# Shaping an antibody interface against flagellar protein FlbD

The starting design was an antibody Fv modelled against a patch of strands and loops on the bacterial flagellar protein FlbD.

Target sequence: MIKVKRLNGKEFVVNSDLILYVEETPDTVITLTTGQKIVVAETVDEIIDKVVDFKSKPIMYIRKMEGKEV

Starting design: VH: QVQLVQSGAEVKKPGASVKVSCKASGYTFLSYFMHWVRQAPGQGLEWMGRILPGGGSAKYAPRLQDRVTMTRDTSTSTVYMELSSLRSEDTAVYYCARLASALDPERSYWGQGTTVTVSS VL: DVVMTQSPLSLPVTLGQPASISCKSSQSLVDGTGKNRLNWFQQRPGQSPRRLIYEASNRVSGVPDRFSGSGSGTDFTLKISRVEAEDVGVYYCMQSIHSQLTFGQGTRLEIK

Predicted starting complex, target first:
Amino acid sequence: MIKVKRLNGKEFVVNSDLILYVEETPDTVITLTTGQKIVVAETVDEIIDKVVDFKSKPIMYIRKMEGKEV
Amino acid sequence: QVQLVQSGAEVKKPGASVKVSCKASGYTFLSYFMHWVRQAPGQGLEWMGRILPGGGSAKYAPRLQDRVTMTRDTSTSTVYMELSSLRSEDTAVYYCARLASALDPERSYWGQGTTVTVSS
Amino acid sequence: DVVMTQSPLSLPVTLGQPASISCKSSQSLVDGTGKNRLNWFQQRPGQSPRRLIYEASNRVSGVPDRFSGSGSGTDFTLKISRVEAEDVGVYYCMQSIHSQLTFGQGTRLEIK
């Protein structure tokens, strides 16, 4: 789940597991696995970063529980 | 109806800056990128960059990125393009345009153009 | 950068005869959904440009049907089936496969 913005700045949430393509042509368009298209204000790189940040949260919690920072 | 109305012609000396305005009407200003395209006398079209009025973010052509700044005023539905360190090769007609929108893939709208002349 | 190359750069045509303009890109313009992100613009003398064709082959509403676009990938063509006096001007292709837009050099169409 990632927070994204419409072109007018209004925020909404997208299930990142359903993203098929993200392209700038020239507006950023997210194509979902259902074929639905969503236009967002973020760049492709910003969408990638949000997905990476979201998916890394469980890993960061696991590493803290392993006591790597004593 | 969509209208893009630009500020008037400018004459500048080399090394100066110019700021061109583009007032939009007839559509939801915050929901579409505004592009800037210039055309030197007898030459083709050169894309300069774009701004998203909804958030104020901008992207510039790599050749111009250290000299161009795009801003907007949401209260007046106006975008601005400022080009600094002017050279004679910056003499051109400058257009604002609503191009290639994912929300309206068919249509384009262009301002009337603003002539900027850079001469010593 | 995506480089757009038009040919010819100057195109003298007899009224009523066909005209053909080529546009080649340095990279494929096909997006992830199979659409060609190629546009054609017309600029009449003393006017702002206007869009004729989007997605390589889709004519903008109000554009005469004598204009047609074709091609895919890197090779695209704009055709005018019967040139009229009002078609005089410069024609540009423009790629929109990336947020950095680039235009071809332009093709000047003139009546000979």
């Amino acid at each position: 789940m990632i927070k994204v913005k419409r072109l007018n700045g209004k925020e909404f949430v997208v299930n990142s597991d359903l993203i098929l393509y993200v392209e700038e042509t020239p507006d950023t368009v997210i194509t979902l696995t259902t074929g639905q298209k969503i236009v967002v204000a973020e760049t492709v790189d910003e969408i990638i970063d949000k997905v990476v940040d979201f998916k890394s949260k469980p890993i960061m919690y696991i590493r803290k529980m392993e006591g790597k920072e004593v | 109806q969509v209208q893009l109305v630009q500020s008037g012609a400018e004459v500048k000396k080399p090394g100066a800056s110019v700021k061109v305005s583009c007032k939009a009407s007839g559509y939801t200003f915050l929901s579409y990128f505004m592009h800037w395209v210039r055309q030197a006398p007898g030459q083709g079209l050169e894309w300069m960059g774009r701004i998203l009025p909804g958030g104020g973010s901008a992207k510039y052509a790599p050749r111009l990125q250290d000299r161009v700044t795009m801003t907007r005023d949401t209260s007046t539905s106006t975008v601005y393009m400022e080009l600094s360190s002017l050279r004679s090769e910056d003499t051109a007609v400058y257009y604002c345009a609503r191009l290639a929108s994912a929300l309206d893939p068919e249509r384009s709208y262009w301002g009337q153009g603003t002539t900027v002349t850079v001469s010593s | 950068d995506v480089v757009m190359t038009q040919s010819p750069l100057s195109l003298p045509v007899t009224l009523g005869q066909p005209a053909s303009i080529s546009c080649k890109s340095s990279q494929s313009l096909v997006d992830g959904t199979g659409k060609n992100r190629l546009n054609w613009f017309q600029q009449r003398p003393g006017q702002s440009p206007r869009r004729l064709i989007y997605e390589a082959s889709n004519r903008v509403s109000g554009v005469p049907d004598r204009f047609s676009g074709s091609g895919s990938g890197t090779d695209f063509t704009l055709k005018i089936s019967r040139v009229e006096a009002e078609d005089v001007g410069v024609y540009y292709c423009m790629q929109s496969i990336h947020s950095q837009l680039t235009f071809g050099q332009g093709t000047r169409l003139e009546i000979k």

All structures and outcomes here were computed, and none was measured in an assay. Heavy- and light-chain residues carry the prefixes H: and L:, while target residues have none. Numbering is sequential along each chain.

The target loop containing Pro26 and Asp27 lay against CDR-H3, flanked by H:Phe33, H:Arg50 and L:Leu101. H:Leu52 and H:Leu103 covered a nonpolar patch formed by Leu7, Val39 and Ala41, and the light chain faced Glu23, Glu24 and Thr25. This design was the first running best.

## 1. H:L52Y + L:R37V

H:Leu52 in CDR-H2 rested against Leu7 and Ala41, and L:Arg37 in CDR-L1 against Thr25. The modelled interaction became far weaker, with no reliable pose. Tyrosine may have crowded the nonpolar patch, or valine may have fallen short of Thr25.

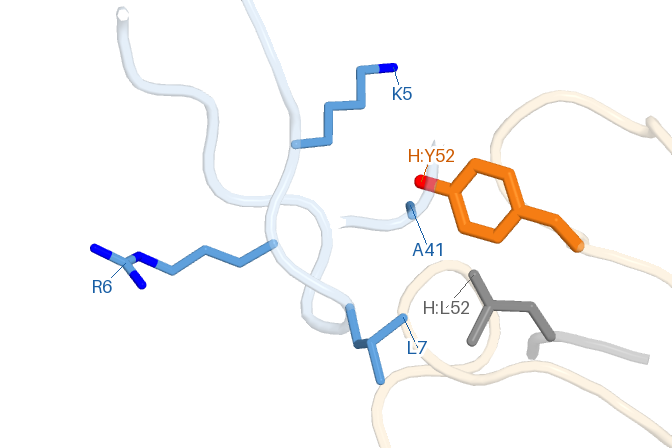
H:L52Y beside Lys5, Leu7 and Ala41, with the old side chain gray, the new one orange and target residues blue. These views use one predicted model apiece and draw its polar contacts as dashes; the text goes by what most predictions agree on, which may be fewer bonds.

## 2. H:A102L + L:T33D

H:Ala102 in CDR-H3 touched Asp27 and Val39, hydrogen-bonding to Asp27 through its backbone. L:Thr33 in CDR-L1 grazed Glu23, Thr31 and Lys37. The pair was predicted to be harmless, and was not kept.

H:Leu102 packed against Val29 and Val39, while L:Asp33 gained a hydrogen bond to Tyr21 and a salt bridge to Lys37. Losing the Asp27 bond and the contact between H:Ala100 and Pro26 may have offset these gains.

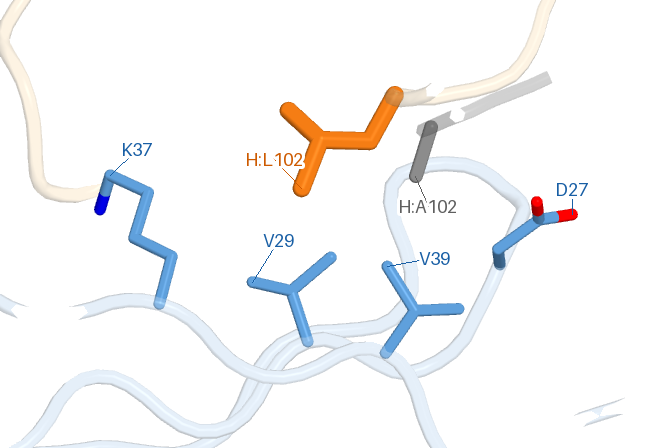
H:A102L with Asp27, Val29, Lys37 and Val39.

## 3. H:S101K + L:S96Y

H:Ser101 in CDR-H3 brushed Asp27, and L:Ser96 in CDR-L3 lay at the edge of Glu24, Thr25 and Pro26. The predicted effect was strongly negative. The antibody could not be placed confidently, perhaps because one or both sites lacked room for a large side chain.

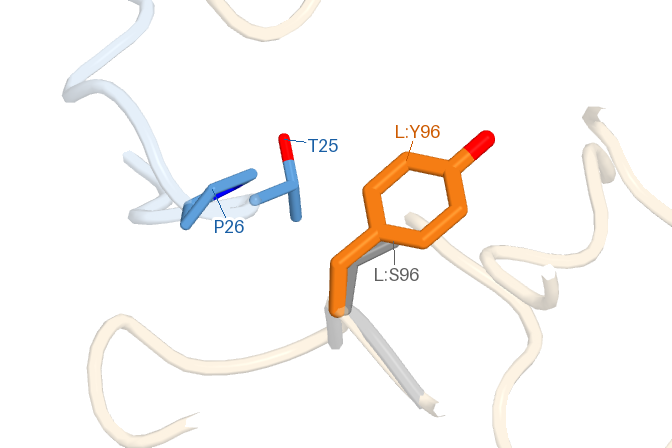
L:S96Y laid onto the earlier pose, near Thr25 and Pro26.

## 4. H:L103I + L:S99D

H:Leu103 in CDR-H3 contacted Leu7 and Val39, and L:Ser99 in CDR-L3 hydrogen-bonded to Glu24. Replacing them was predicted to be very harmful and left the pose uncertain. Aspartate could have repelled Glu24, and the earlier branching of isoleucine could have disturbed the packing.

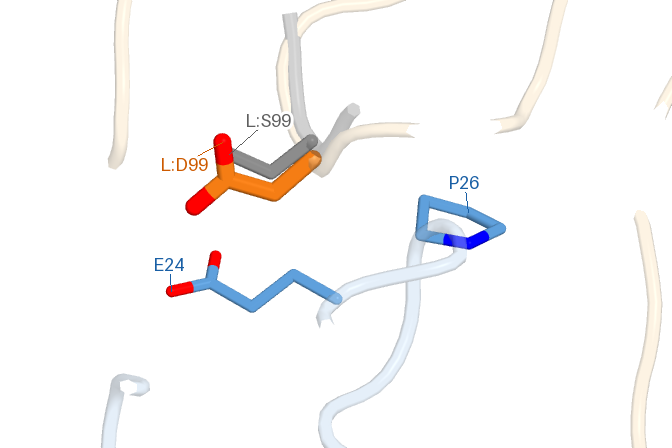
L:S99D superimposed on the earlier pose, beside Glu24 and Pro26.

## 5. H:S101G + L:G32D

H:Ser101 only skimmed Asp27, whereas the backbone of L:Gly32 in CDR-L1 hydrogen-bonded to Glu23. A much weaker modelled interaction followed, without a dependable structure. Possible causes were a looser CDR-H3 and an added negative charge beside Glu23.

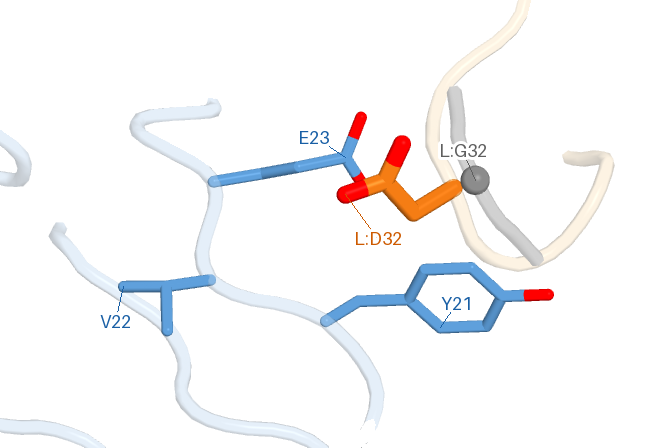
L:G32D laid onto the earlier pose, with Tyr21, Val22 and Glu23.

## 6. L:D31G + L:I97H

L:Asp31 in CDR-L1 sat near the like-charged Glu23, and L:Ile97 in CDR-L3 lightly touched Glu24 and Thr25. The predicted effect was sharply negative. No trustworthy pose emerged to explain it, although either original residue might have supported the shape of its loop.

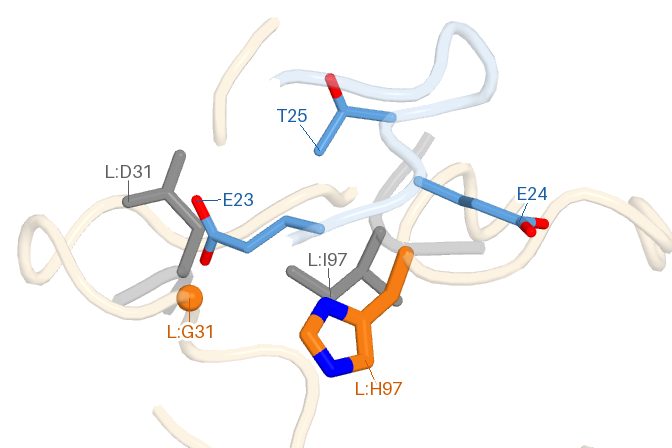
L:D31G + L:I97H near Glu23, Glu24 and Thr25.

## 7. H:R50S

H:Arg50 in CDR-H2 formed a salt bridge with Glu24 and a hydrogen bond to the Pro26 backbone. The modelled interaction stayed about the same, and the running best stood. Serine made no lasting target contact, and L:Ser99 lost its bond to Glu24, suggesting that these polar links contributed little overall.

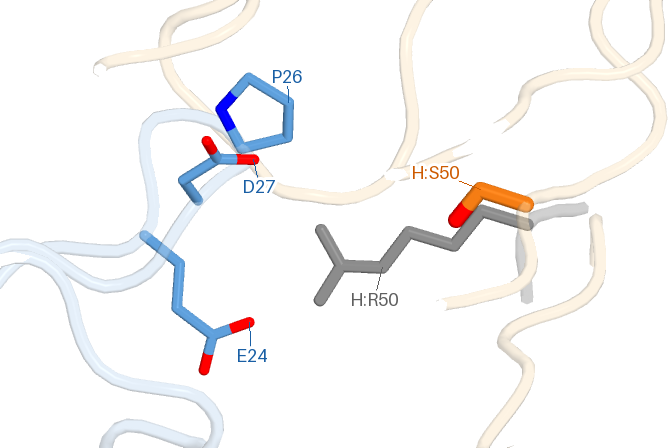
H:R50S with Glu24, Pro26 and Asp27.

## 8. H:S31G + L:I97L

H:Ser31 in CDR-H1 made glancing contact with Leu7 and Asn8, as L:Ile97 did with Glu24 and Thr25. Together the mutations were predicted to be highly harmful, and no pose was convincing. Such marginal contacts do not explain the loss, which may have reflected altered loop conformations.

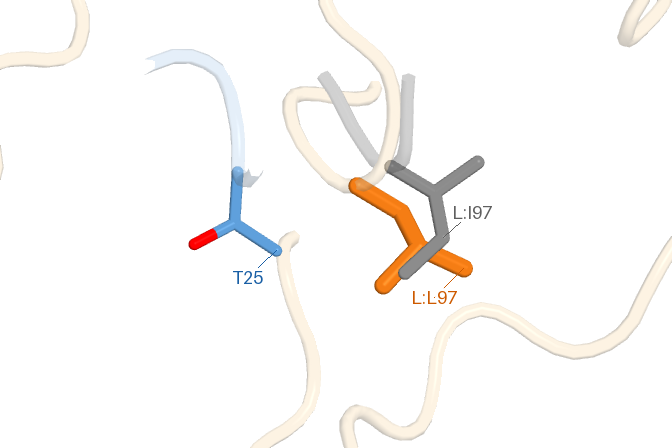
L:I97L beside Thr25.

## 9. H:A102Q

H:Ala102 offered a methyl group for packing near Asp27 and Val39, along with its backbone bond to Asp27. The modelled interaction grew stronger, and this design became the running best.

Glutamine kept that bond, packed against Asp27 and Val29, and hydrogen-bonded to both the side chain and backbone of Thr25. Leucine had also reached Val29 in design 2, so the advantage probably lay in adding a polar amide while preserving the Asp27 bond.

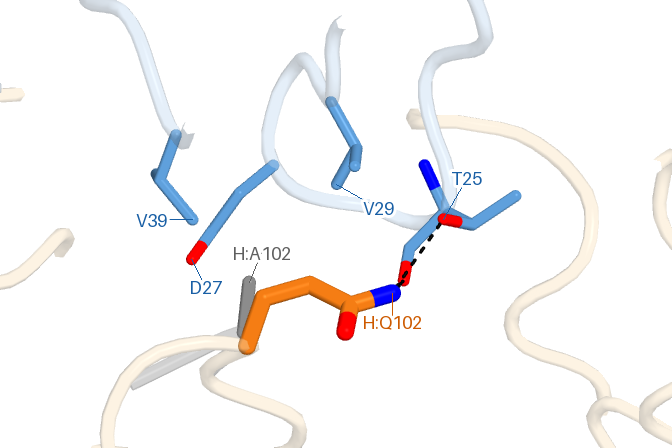
H:A102Q among Thr25, Asp27, Val29 and Val39.

## 10. H:L103I + L:G32P

H:Leu103 lay against Leu7 and Val39, and L:Gly32 made its backbone bond to Glu23. This combination greatly weakened the modelled interaction and gave no reliable placement. Proline restricts the backbone and lacks an amide hydrogen, so it may have broken the bond. Isoleucine, shared with design 4, was also a suspect.

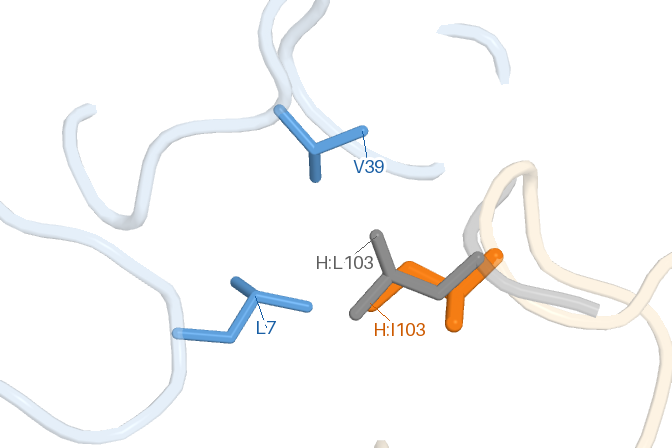
H:L103I with Leu7 and Val39.

## 11. H:G54S + H:G55I

In CDR-H2, H:Gly54 grazed Leu7 and Asn8, while H:Gly55 had no consistent target contact. The predicted effect was positive, and both mutations joined H:A102Q in the running best.

H:Ser54 hydrogen-bonded to the Leu7 backbone and packed against Asn8, whereas H:Ile55 merely brushed Lys5, Gly9 and Ala41. The serine contacts offered a plausible reason, but replacing either glycine could also have steadied the loop, and neither mutation was tested alone.

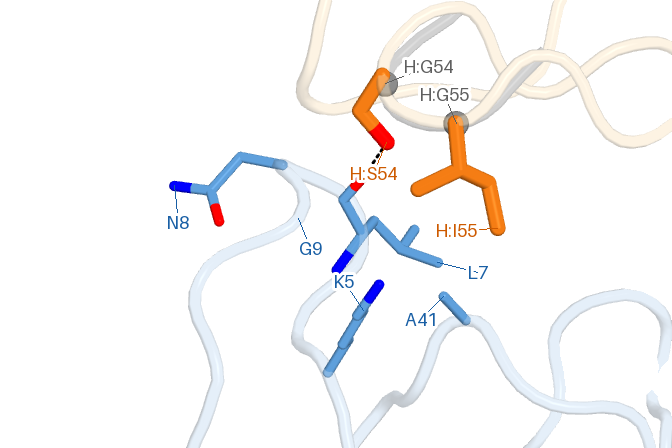
H:G54S + H:G55I near Lys5, Leu7, Asn8, Gly9 and Ala41.

## 12. H:A100V + L:T33D

H:Ala100 in CDR-H3 rested on Pro26. L:Thr33 by now touched Tyr21 and Lys37, hydrogen-bonding to the latter. Predicted to be helpful, the pair was carried into the running best.

Valine met the Pro26 ring with a larger nonpolar group, while aspartate hydrogen-bonded to Tyr21 and formed a salt bridge with Lys37. Fuller packing, charge pairing or both may have helped. The same aspartate contacts had brought no net gain alongside H:A102L.

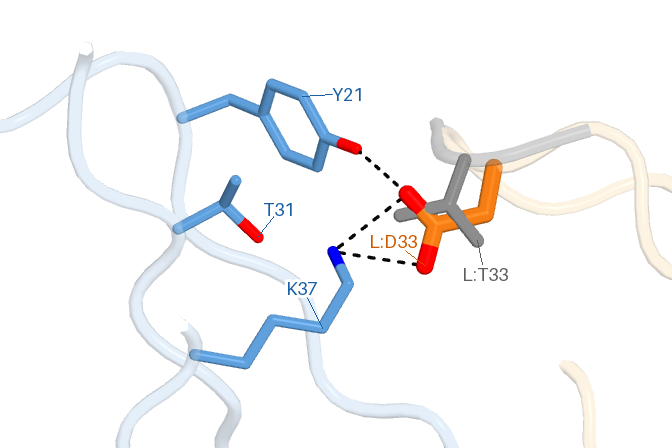
L:T33D with Tyr21, Thr31 and Lys37.

## 13. H:K59R + L:I97S

H:Lys59 in CDR-H2 scarcely reached Glu24, and L:Ile97 skirted Glu24 and Thr25. The modelled interaction weakened, so neither mutation was kept.

H:Arg59 formed a salt bridge with Glu24, L:Ser97 stayed peripheral, and H:Arg50 and L:Asp33 gained some packing. However, the light chain lost hydrogen bonds to Tyr21 and Glu24, along with the packing of L:Arg37 against Thr25. These losses may have outweighed the gains.

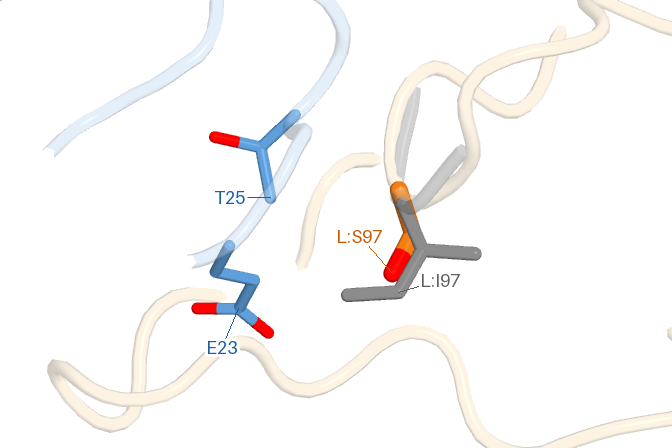
L:I97S near Glu23 and Thr25.

## 14. L:D31T

L:Asp31 held its negative charge close to that of Glu23. The substitution was predicted to be very harmful.

Threonine packed against Glu23 and Thr25, but L:Asp33 lost its links to Tyr21 and Lys37, and H:Leu30 lost its packing against Asn8. Despite the apparent repulsion, L:Asp31 may have helped position CDR-L1, which would also fit design 6.

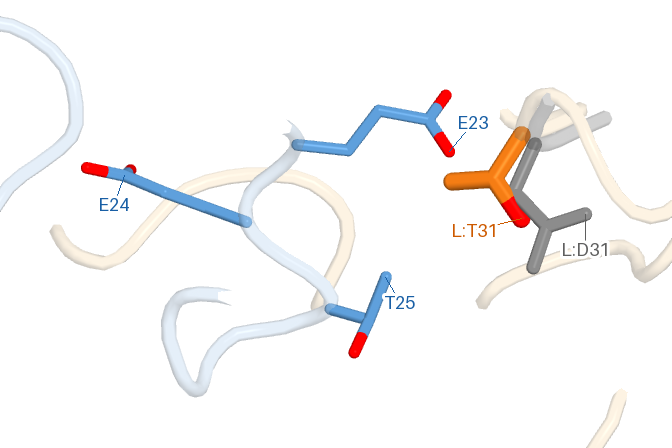
L:D31T beside Glu23, Glu24 and Thr25.

## 15. L:S96D + L:I97L

L:Ser96 lightly touched Thr25 and Pro26, and its neighbour L:Ile97 brushed Glu24 and Thr25. A large negative effect was predicted.

Aspartate packed against Pro26, while leucine remained marginal. L:Arg37 exchanged its packing against Thr25 for a bond to that residue's backbone, and L:Ser99 no longer packed against Glu24. Adding a carboxylate near this acidic stretch may have been costly, although L:I97L had also accompanied a large loss in design 8.

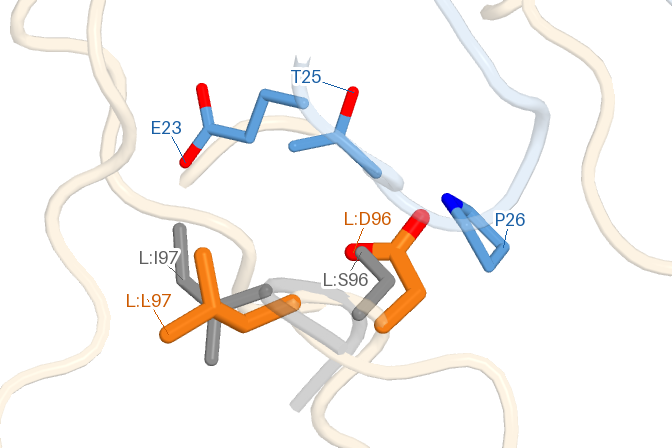
L:S96D + L:I97L with Glu23, Thr25 and Pro26.

## 16. H:S31D

H:Ser31 sat at the rim, just reaching Leu7 and Asn8. The predicted effect was neutral, leaving the running best unchanged. Aspartate was equally peripheral, which probably explained the tolerance. Elsewhere, L:Asp33 gained packing against Lys37.

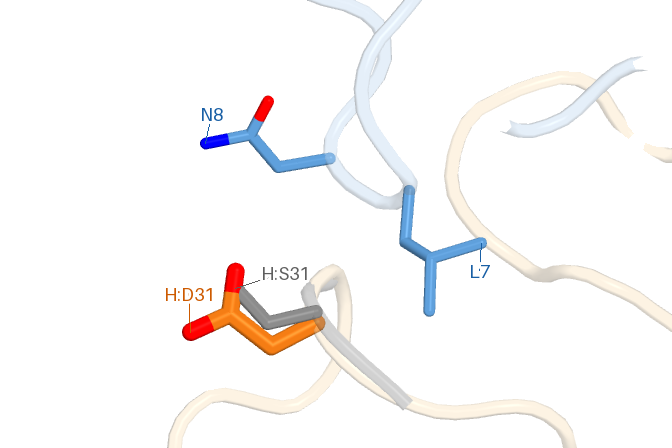
H:S31D near Leu7 and Asn8.

## The resulting antibody

Design 12 was the best overall, with a modelled interaction far stronger than that of the start. It carried H:G54S + H:G55I + H:A100V + H:A102Q + L:T33D.

Final design: VH: QVQLVQSGAEVKKPGASVKVSCKASGYTFLSYFMHWVRQAPGQGLEWMGRILPSIGSAKYAPRLQDRVTMTRDTSTSTVYMELSSLRSEDTAVYYCARLVSQLDPERSYWGQGTTVTVSS VL: DVVMTQSPLSLPVTLGQPASISCKSSQSLVDGDGKNRLNWFQQRPGQSPRRLIYEASNRVSGVPDRFSGSGSGTDFTLKISRVEAEDVGVYYCMQSIHSQLTFGQGTRLEIK

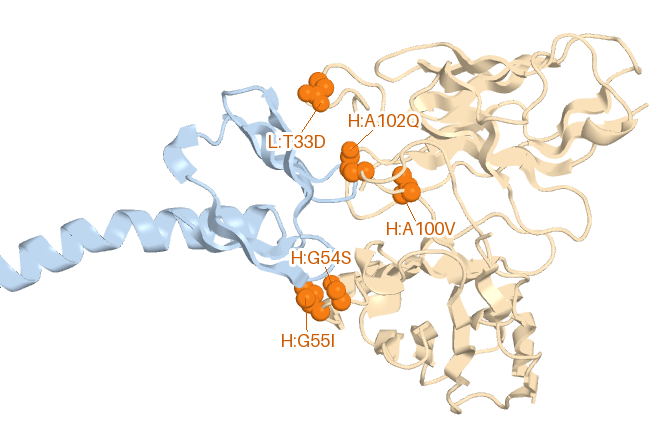
The final complex, with FlbD pale blue, the antibody pale orange and side chains that differ from the start as orange spheres.

## What FlbD wants from a binder

The predictions favor nonpolar packing bordered by well-placed polar groups. H:Leu52 and H:Leu103 covered the Leu7 patch, while H:Val100 and L:Leu101 met Pro26. H:Gln102, bonding to Thr25 and Asp27, provided the only gain traced to a single mutation. Paired mutations supported a small hydroxyl at H:Ser54 for the Leu7 backbone and a carboxylate at L:Asp33 for Tyr21 and Lys37. Salt bridges to Glu24 appeared less valuable.

The predictions also favor keeping L:Asp31 despite its acidic neighbour. On the less certain evidence of paired mutations, they favor retaining both heavy-chain leucines over Leu7, as well as L:Gly32, L:Arg37 and L:Ile97. They likewise argue against replacing the small serines H:Ser101 and L:Ser96, and against adding acidic side chains that face the stretch from Glu23 to Pro26.